# Side-chain changes in a nanobody against a BrnT family toxin

The target is a bacterial toxin of the BrnT family, and the binder is a nanobody of 119 residues.

Target sequence: MADVIWTWDPHKADINRSKHGLSFETAVLIFRDPCLISDLDPHENEVRWRSLGMVMGVMLLVVHTEPVETLGSSAPVGRIISARKATRVERRAYHNE

Starting nanobody: QVQLQESGGGLVQAGGSLRLSCAASGFTVSTAVRGWYRQAPGKEREFVAAIGDTGFIDYADSVKGRFTISRDNAKNTVYLQMNSLKPEDTAVYYCAAIDLLSRLLPVYWGQGTQVTVSS

Residues are numbered sequentially along each chain, not by an antibody scheme. All structures and outcomes here are computed predictions, and real binding may differ.

In the starting design, CDR2 lies along the target's G21–S23 loop. The nanobody's D53 hydrogen-bonds to target S23 and T26, and its T54 to the loop's backbone. Its F56 rests against target L22, V58 and K85, while its I57 backbone and D58 side chain make polar contacts with that lysine. Target M56, in a second loop, is surrounded by the nanobody's V33, Y37, F47 and I98. CDR3 reaches the target helix bearing E25, L29 and R32. This design is the first reference, the best so far, from which each mutant is made and against which it is judged.

Mutant 1. The change D53N, in CDR2, gives a far poorer predicted binder. The aspartate hydrogen-bonds to target S23 and T26, whereas with asparagine the nanobody cannot be placed reliably. Those hydroxyl groups probably favor a charged acceptor, even with the target's acidic E25 nearby.

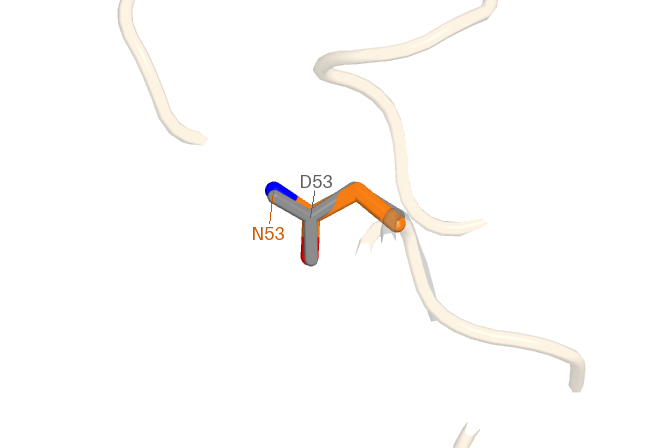
Close-up of D53N, with the old side chain gray and the new one orange; target residues, blue elsewhere, are too distant to be drawn. Throughout, dashed lines are the polar contacts of just the one model drawn; the description keeps to bonds found in a majority of the models.

Mutant 2. With T54N in CDR2 and L100Y in CDR3, the design ranks much lower. In the reference, T54 touches target R17 and bonds to the backbone of target G21 and S23, while L100 lies against target E25 and L29. The mutant has no dependable pose, and either larger side chain could be responsible.

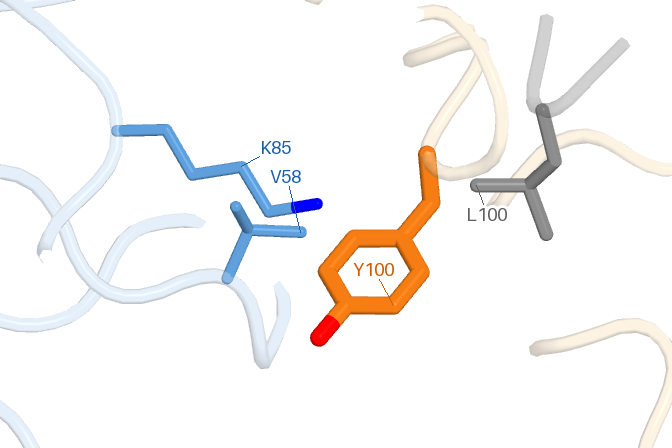
Close-up of L100Y, with target V58 and K85.

Mutant 3. R34M, in CDR1, is expected to make a much stronger binder and becomes the reference. Arginine and methionine alike only graze target M56, and the nanobody's L100 loses contact with target L29, so the contacts do not explain the gain. This position usually points into the nanobody core, where methionine may support CDR1 better than a charged residue.

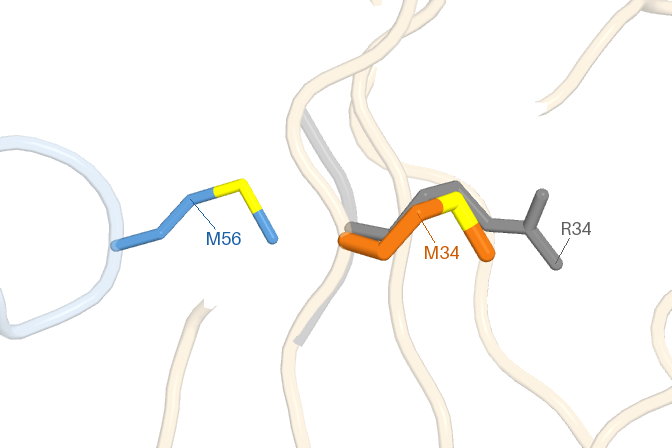
Close-up of R34M, with target M56.

Mutant 4. When G35F in CDR1 is combined with L100V in CDR3, the modelled interface improves greatly, and both changes are carried forward. Glycine hardly reaches target M56, but phenylalanine packs against both it and target V55. Valine keeps the leucine's contact with target E25. Elsewhere, target M56 trades the nanobody's V33 and I98 for its V107, and the nanobody's D61 gains a salt bridge to target R88. The ring plausibly fills a hydrophobic gap, although this pair alone cannot assign the credit.

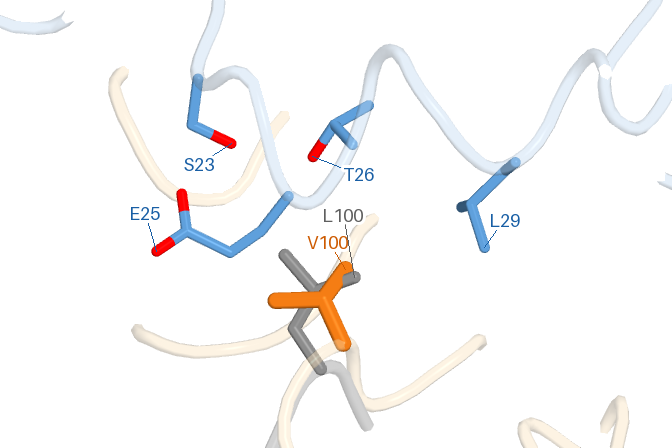
Close-up of L100V, with target S23, E25, T26 and L29.

Mutant 5. F56R, in CDR2, ranks far below the reference. The phenylalanine lies against target G21, L22, V58 and K85, and its backbone hydrogen-bonds to that of the glycine. With arginine, no reliable complex is predicted. A flexible, charged side chain is probably a poor substitute for a ring on this largely nonpolar patch.

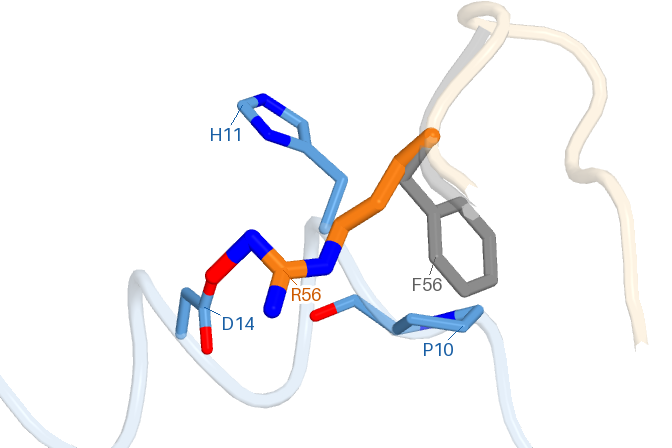
Close-up of F56R, with target P10, H11 and D14.

Mutant 6. Together, F35Y in CDR1 and A50S in CDR2 yield a much poorer predicted binder. Beforehand, F35 covers target V55 and M56, and A50 just brushes target V58; afterwards, the nanobody's placement is uncertain. Each change brings a hydroxyl toward hydrophobic surface, so either might be costly.

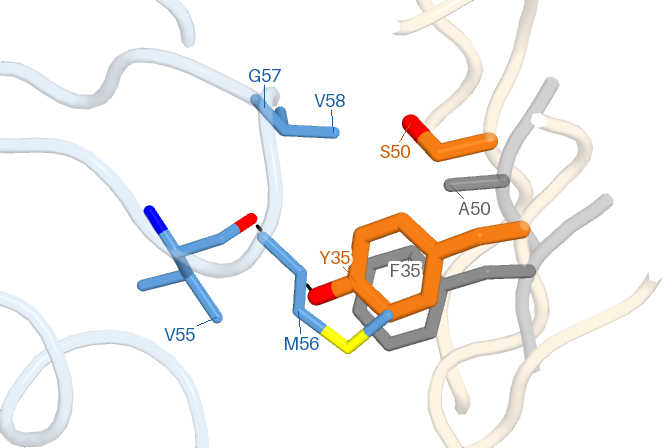
Close-up of F35Y and A50S, with target V55, M56, G57 and V58.

Mutant 7. V100L, which restores the starting leucine in CDR3, ranks higher and becomes the reference. Both side chains rest on target E25, and some packing is lost elsewhere, including that of the nanobody's F35 on target V55, so the contacts offer no clear reason. This design differs from mutant 3 only by G35F, which ties the large gain in mutant 4 to the phenylalanine.

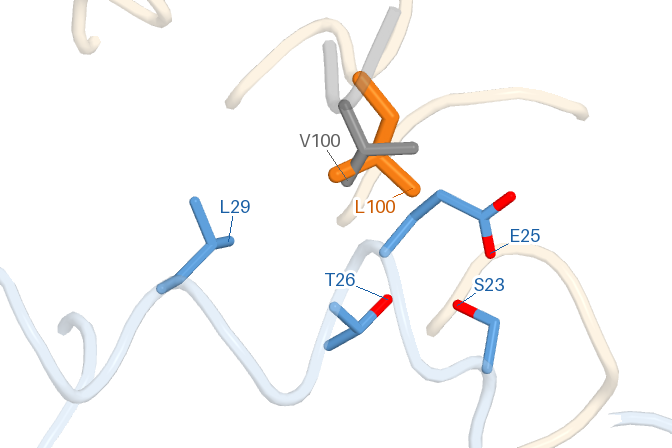
Close-up of V100L, with target S23, E25, T26 and L29.

Mutant 8. With G52L in CDR2 and V107E in CDR3, the modelled interface deteriorates sharply. The glycine has no steady partner, whereas leucine meets target E25. Glutamate keeps the valine's packing against target M56 and adds a hydrogen bond to its backbone. However, the nanobody's T54 loses its bond to target S23, and its F56 loses hold of target G21 and L22. The new contacts appear not to make up for a loosened CDR2, though either change could be the cause.

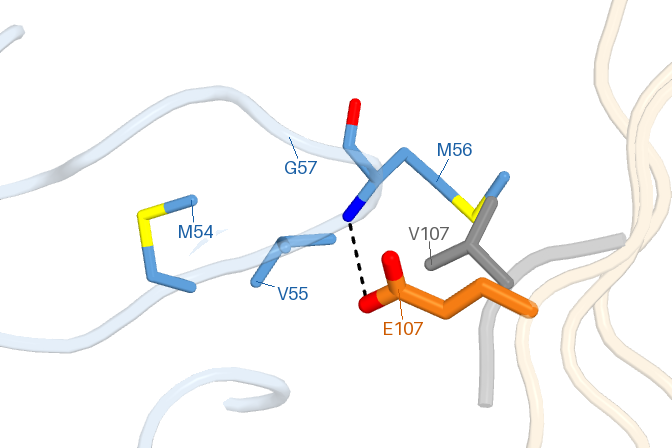
Close-up of V107E, with target M54, V55, M56 and G57.

Mutant 9. G52L alone ranks about level with the reference and is not kept. The leucine, replacing a glycine with no lasting contact, only skims target L22 and T26. CDR2 gains some packing on the target's G21–S23 loop and loses some hydrogen bonding to it, effects that may cancel.

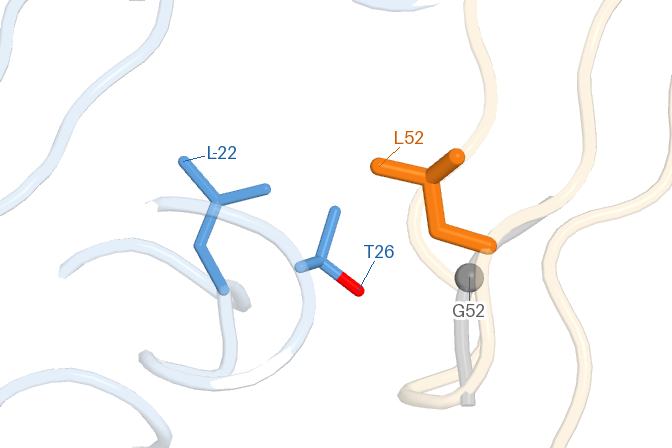
Close-up of G52L, with target L22 and T26.

Mutant 10. V107E alone is expected to give a far weaker binder. Valine sits against target M56, but the glutamate is modelled at another site, hydrogen-bonding to target G21, S23 and T26, which suggests a shifted pose. This change is enough to account for mutant 8, probably because a charge is ill suited to the methionine's nonpolar surroundings.

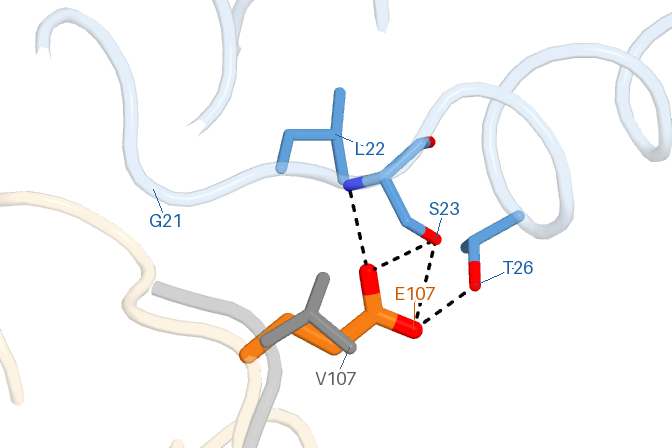
Close-up of V107E, with target G21, L22, S23 and T26.

Mutant 11. The CDR1 change F35I ranks much lower. Isoleucine still touches target M56, and the nanobody's D58 gains contact with target V58, but its I57 loses the backbone hydrogen bond to target K85. Hydrophobicity alone seems insufficient here: a shorter, branched side chain may not fill the space as a flat ring does.

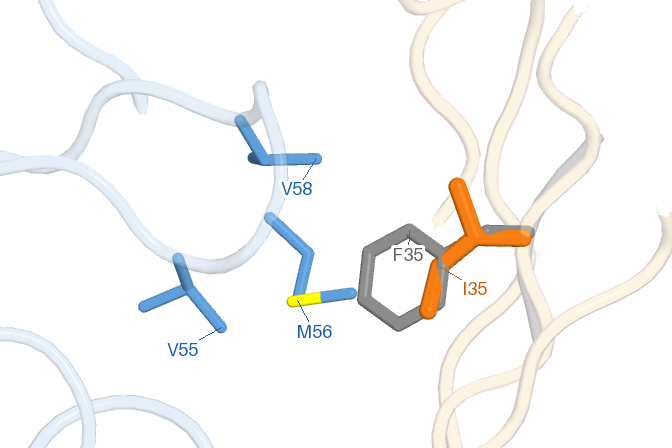
Close-up of F35I, with target V55, M56 and V58.

Mutant 12. D53T, in CDR2, produces a far poorer predicted binder. The aspartate's hydrogen bonds to target S23 and T26 give way to a complex with no trustworthy pose. Threonine and asparagine can both hydrogen-bond, yet neither serves, which points to a need for the carboxylate itself.

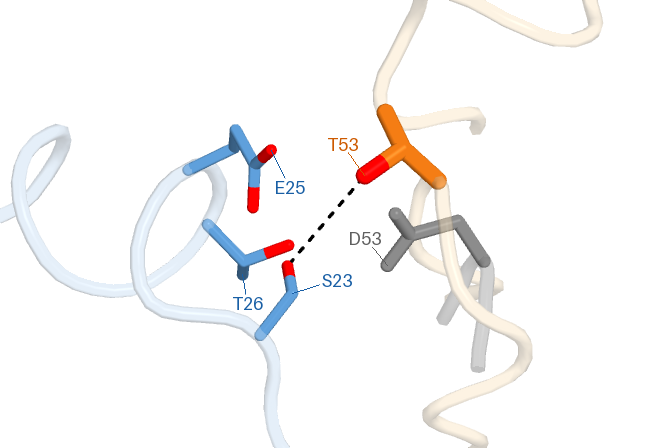
Close-up of D53T, with target S23, E25 and T26.

Mutant 13. The design carrying I98W, in CDR3, ranks far lower. Isoleucine contacts target L29, while tryptophan also reaches target R32, V55 and M56, and nearby CDR3 residues gain packing too. These contacts do not account for the loss. The bulky ring may strain the fit, and more contact need not mean a better interface.

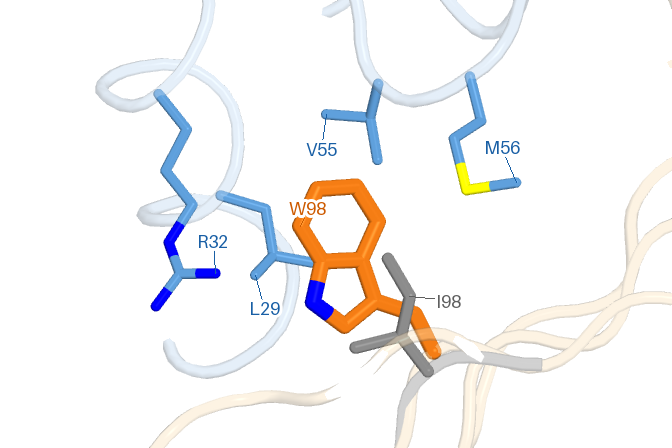
Close-up of I98W, with target L29, R32, V55 and M56.

Mutant 14. L104M, in CDR3, leaves the ranking essentially unchanged, and the reference stands. Either side chain makes only glancing contact with target R32, so a similar residue is apparently tolerated at this edge. The nanobody's K64 comes near the like-charged target R88 without evident cost.

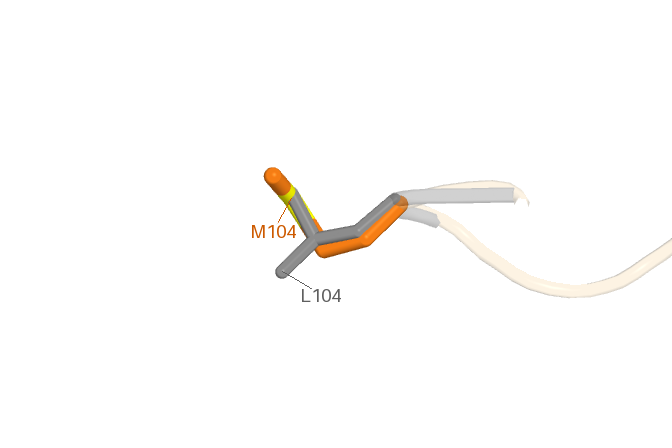
Close-up of L104M, with no target residue near enough to be drawn.

Mutant 15. Pairing F56S in CDR2 with L104G in CDR3 is expected to make a much weaker binder. In the reference, F56 lies on target L22, V58, L60 and K85, whereas L104 scarcely meets target R32. The mutant has no well-defined placement. Loss of the ring is the likelier cause, given mutant 5, but the two changes are not separated.

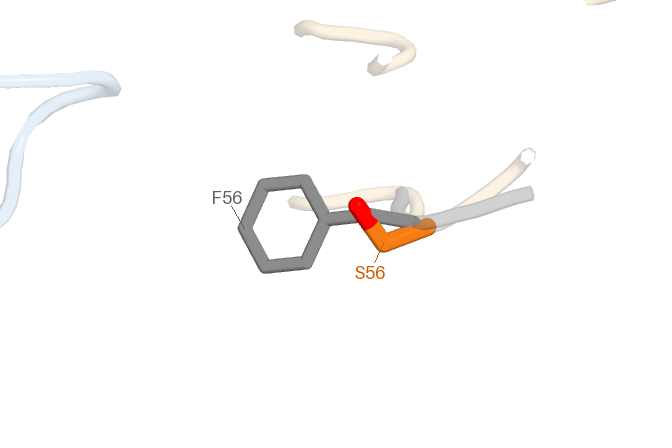
Close-up of F56S, with no target residue near enough to be drawn.

Mutant 16. With F35Y alone, the modelled interface deteriorates greatly. Tyrosine retains the phenylalanine's contact with target M56 and adds target V58, but its hydroxyl finds no hydrogen-bond partner on the target. Burying an unsatisfied polar group may be the penalty, and mutant 6 can be explained without invoking A50S.

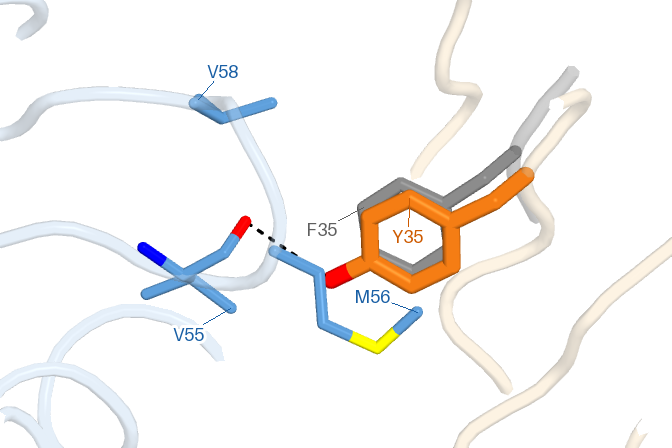
Close-up of F35Y, with target V55, M56 and V58.

Mutant 17. V33I in CDR1 with L104H in CDR3 gives a poorer predicted binder. Isoleucine rests on target T26 as valine does, and histidine, like leucine, only brushes target R32. The nanobody's D58 gains contact with target V58. Nothing in these contacts explains the decline or singles out either change.

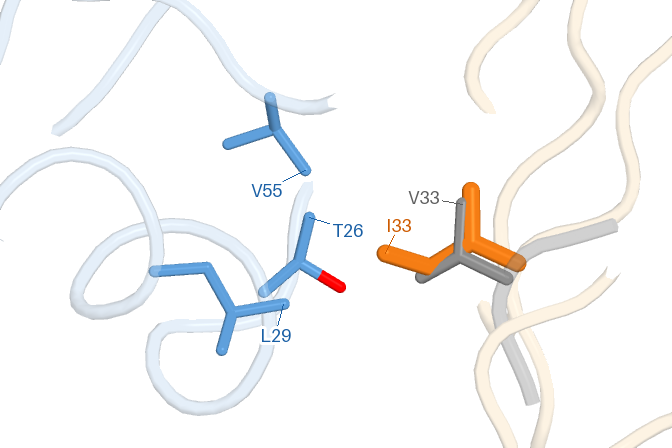
Close-up of V33I, with target T26, L29 and V55.

The best design overall is mutant 7, which differs from the start by R34M and G35F. It ranks far above the starting design, and its interface is predicted with confidence.

Final nanobody: QVQLQESGGGLVQAGGSLRLSCAASGFTVSTAVMFWYRQAPGKEREFVAAIGDTGFIDYADSVKGRFTISRDNAKNTVYLQMNSLKPEDTAVYYCAAIDLLSRLLPVYWGQGTQVTVSS

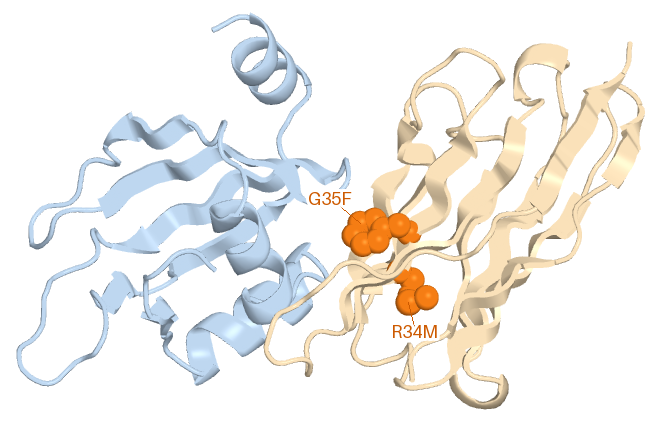
The whole final complex, with the target pale blue, the nanobody pale orange and its changed side chains, M34 and F35, as orange spheres.

Against this target, the predictions favor a hydrophobic enclosure for target M56, built from the nanobody's F35, Y37, V107 and W109, with its F47 on neighboring target G57 and V58. Binder position 35 does best with phenylalanine, ahead of glycine, isoleucine or tyrosine. Position 34 prefers methionine to arginine despite making little contact.

They also favor a closely seated CDR2: aspartate at 53 for target S23 and T26, and phenylalanine at 56 for target L22, V58, L60 and K85. The nanobody's T54 bonds to the target's loop backbone, and its I57 and D58 hold target K85, though none of these is tested singly. Along the target helix, medium-sized aliphatic residues fare best, with isoleucine at binder position 98 and leucine at 100.

The changes to avoid in the binder, as modelled, are removing the carboxylate at 53, placing a charge at 56 or 107, adding a hydroxyl to the ring at 35, and putting a bulky ring at 98. Leucine at 52 and methionine at 104 are tolerated but bring no predicted gain.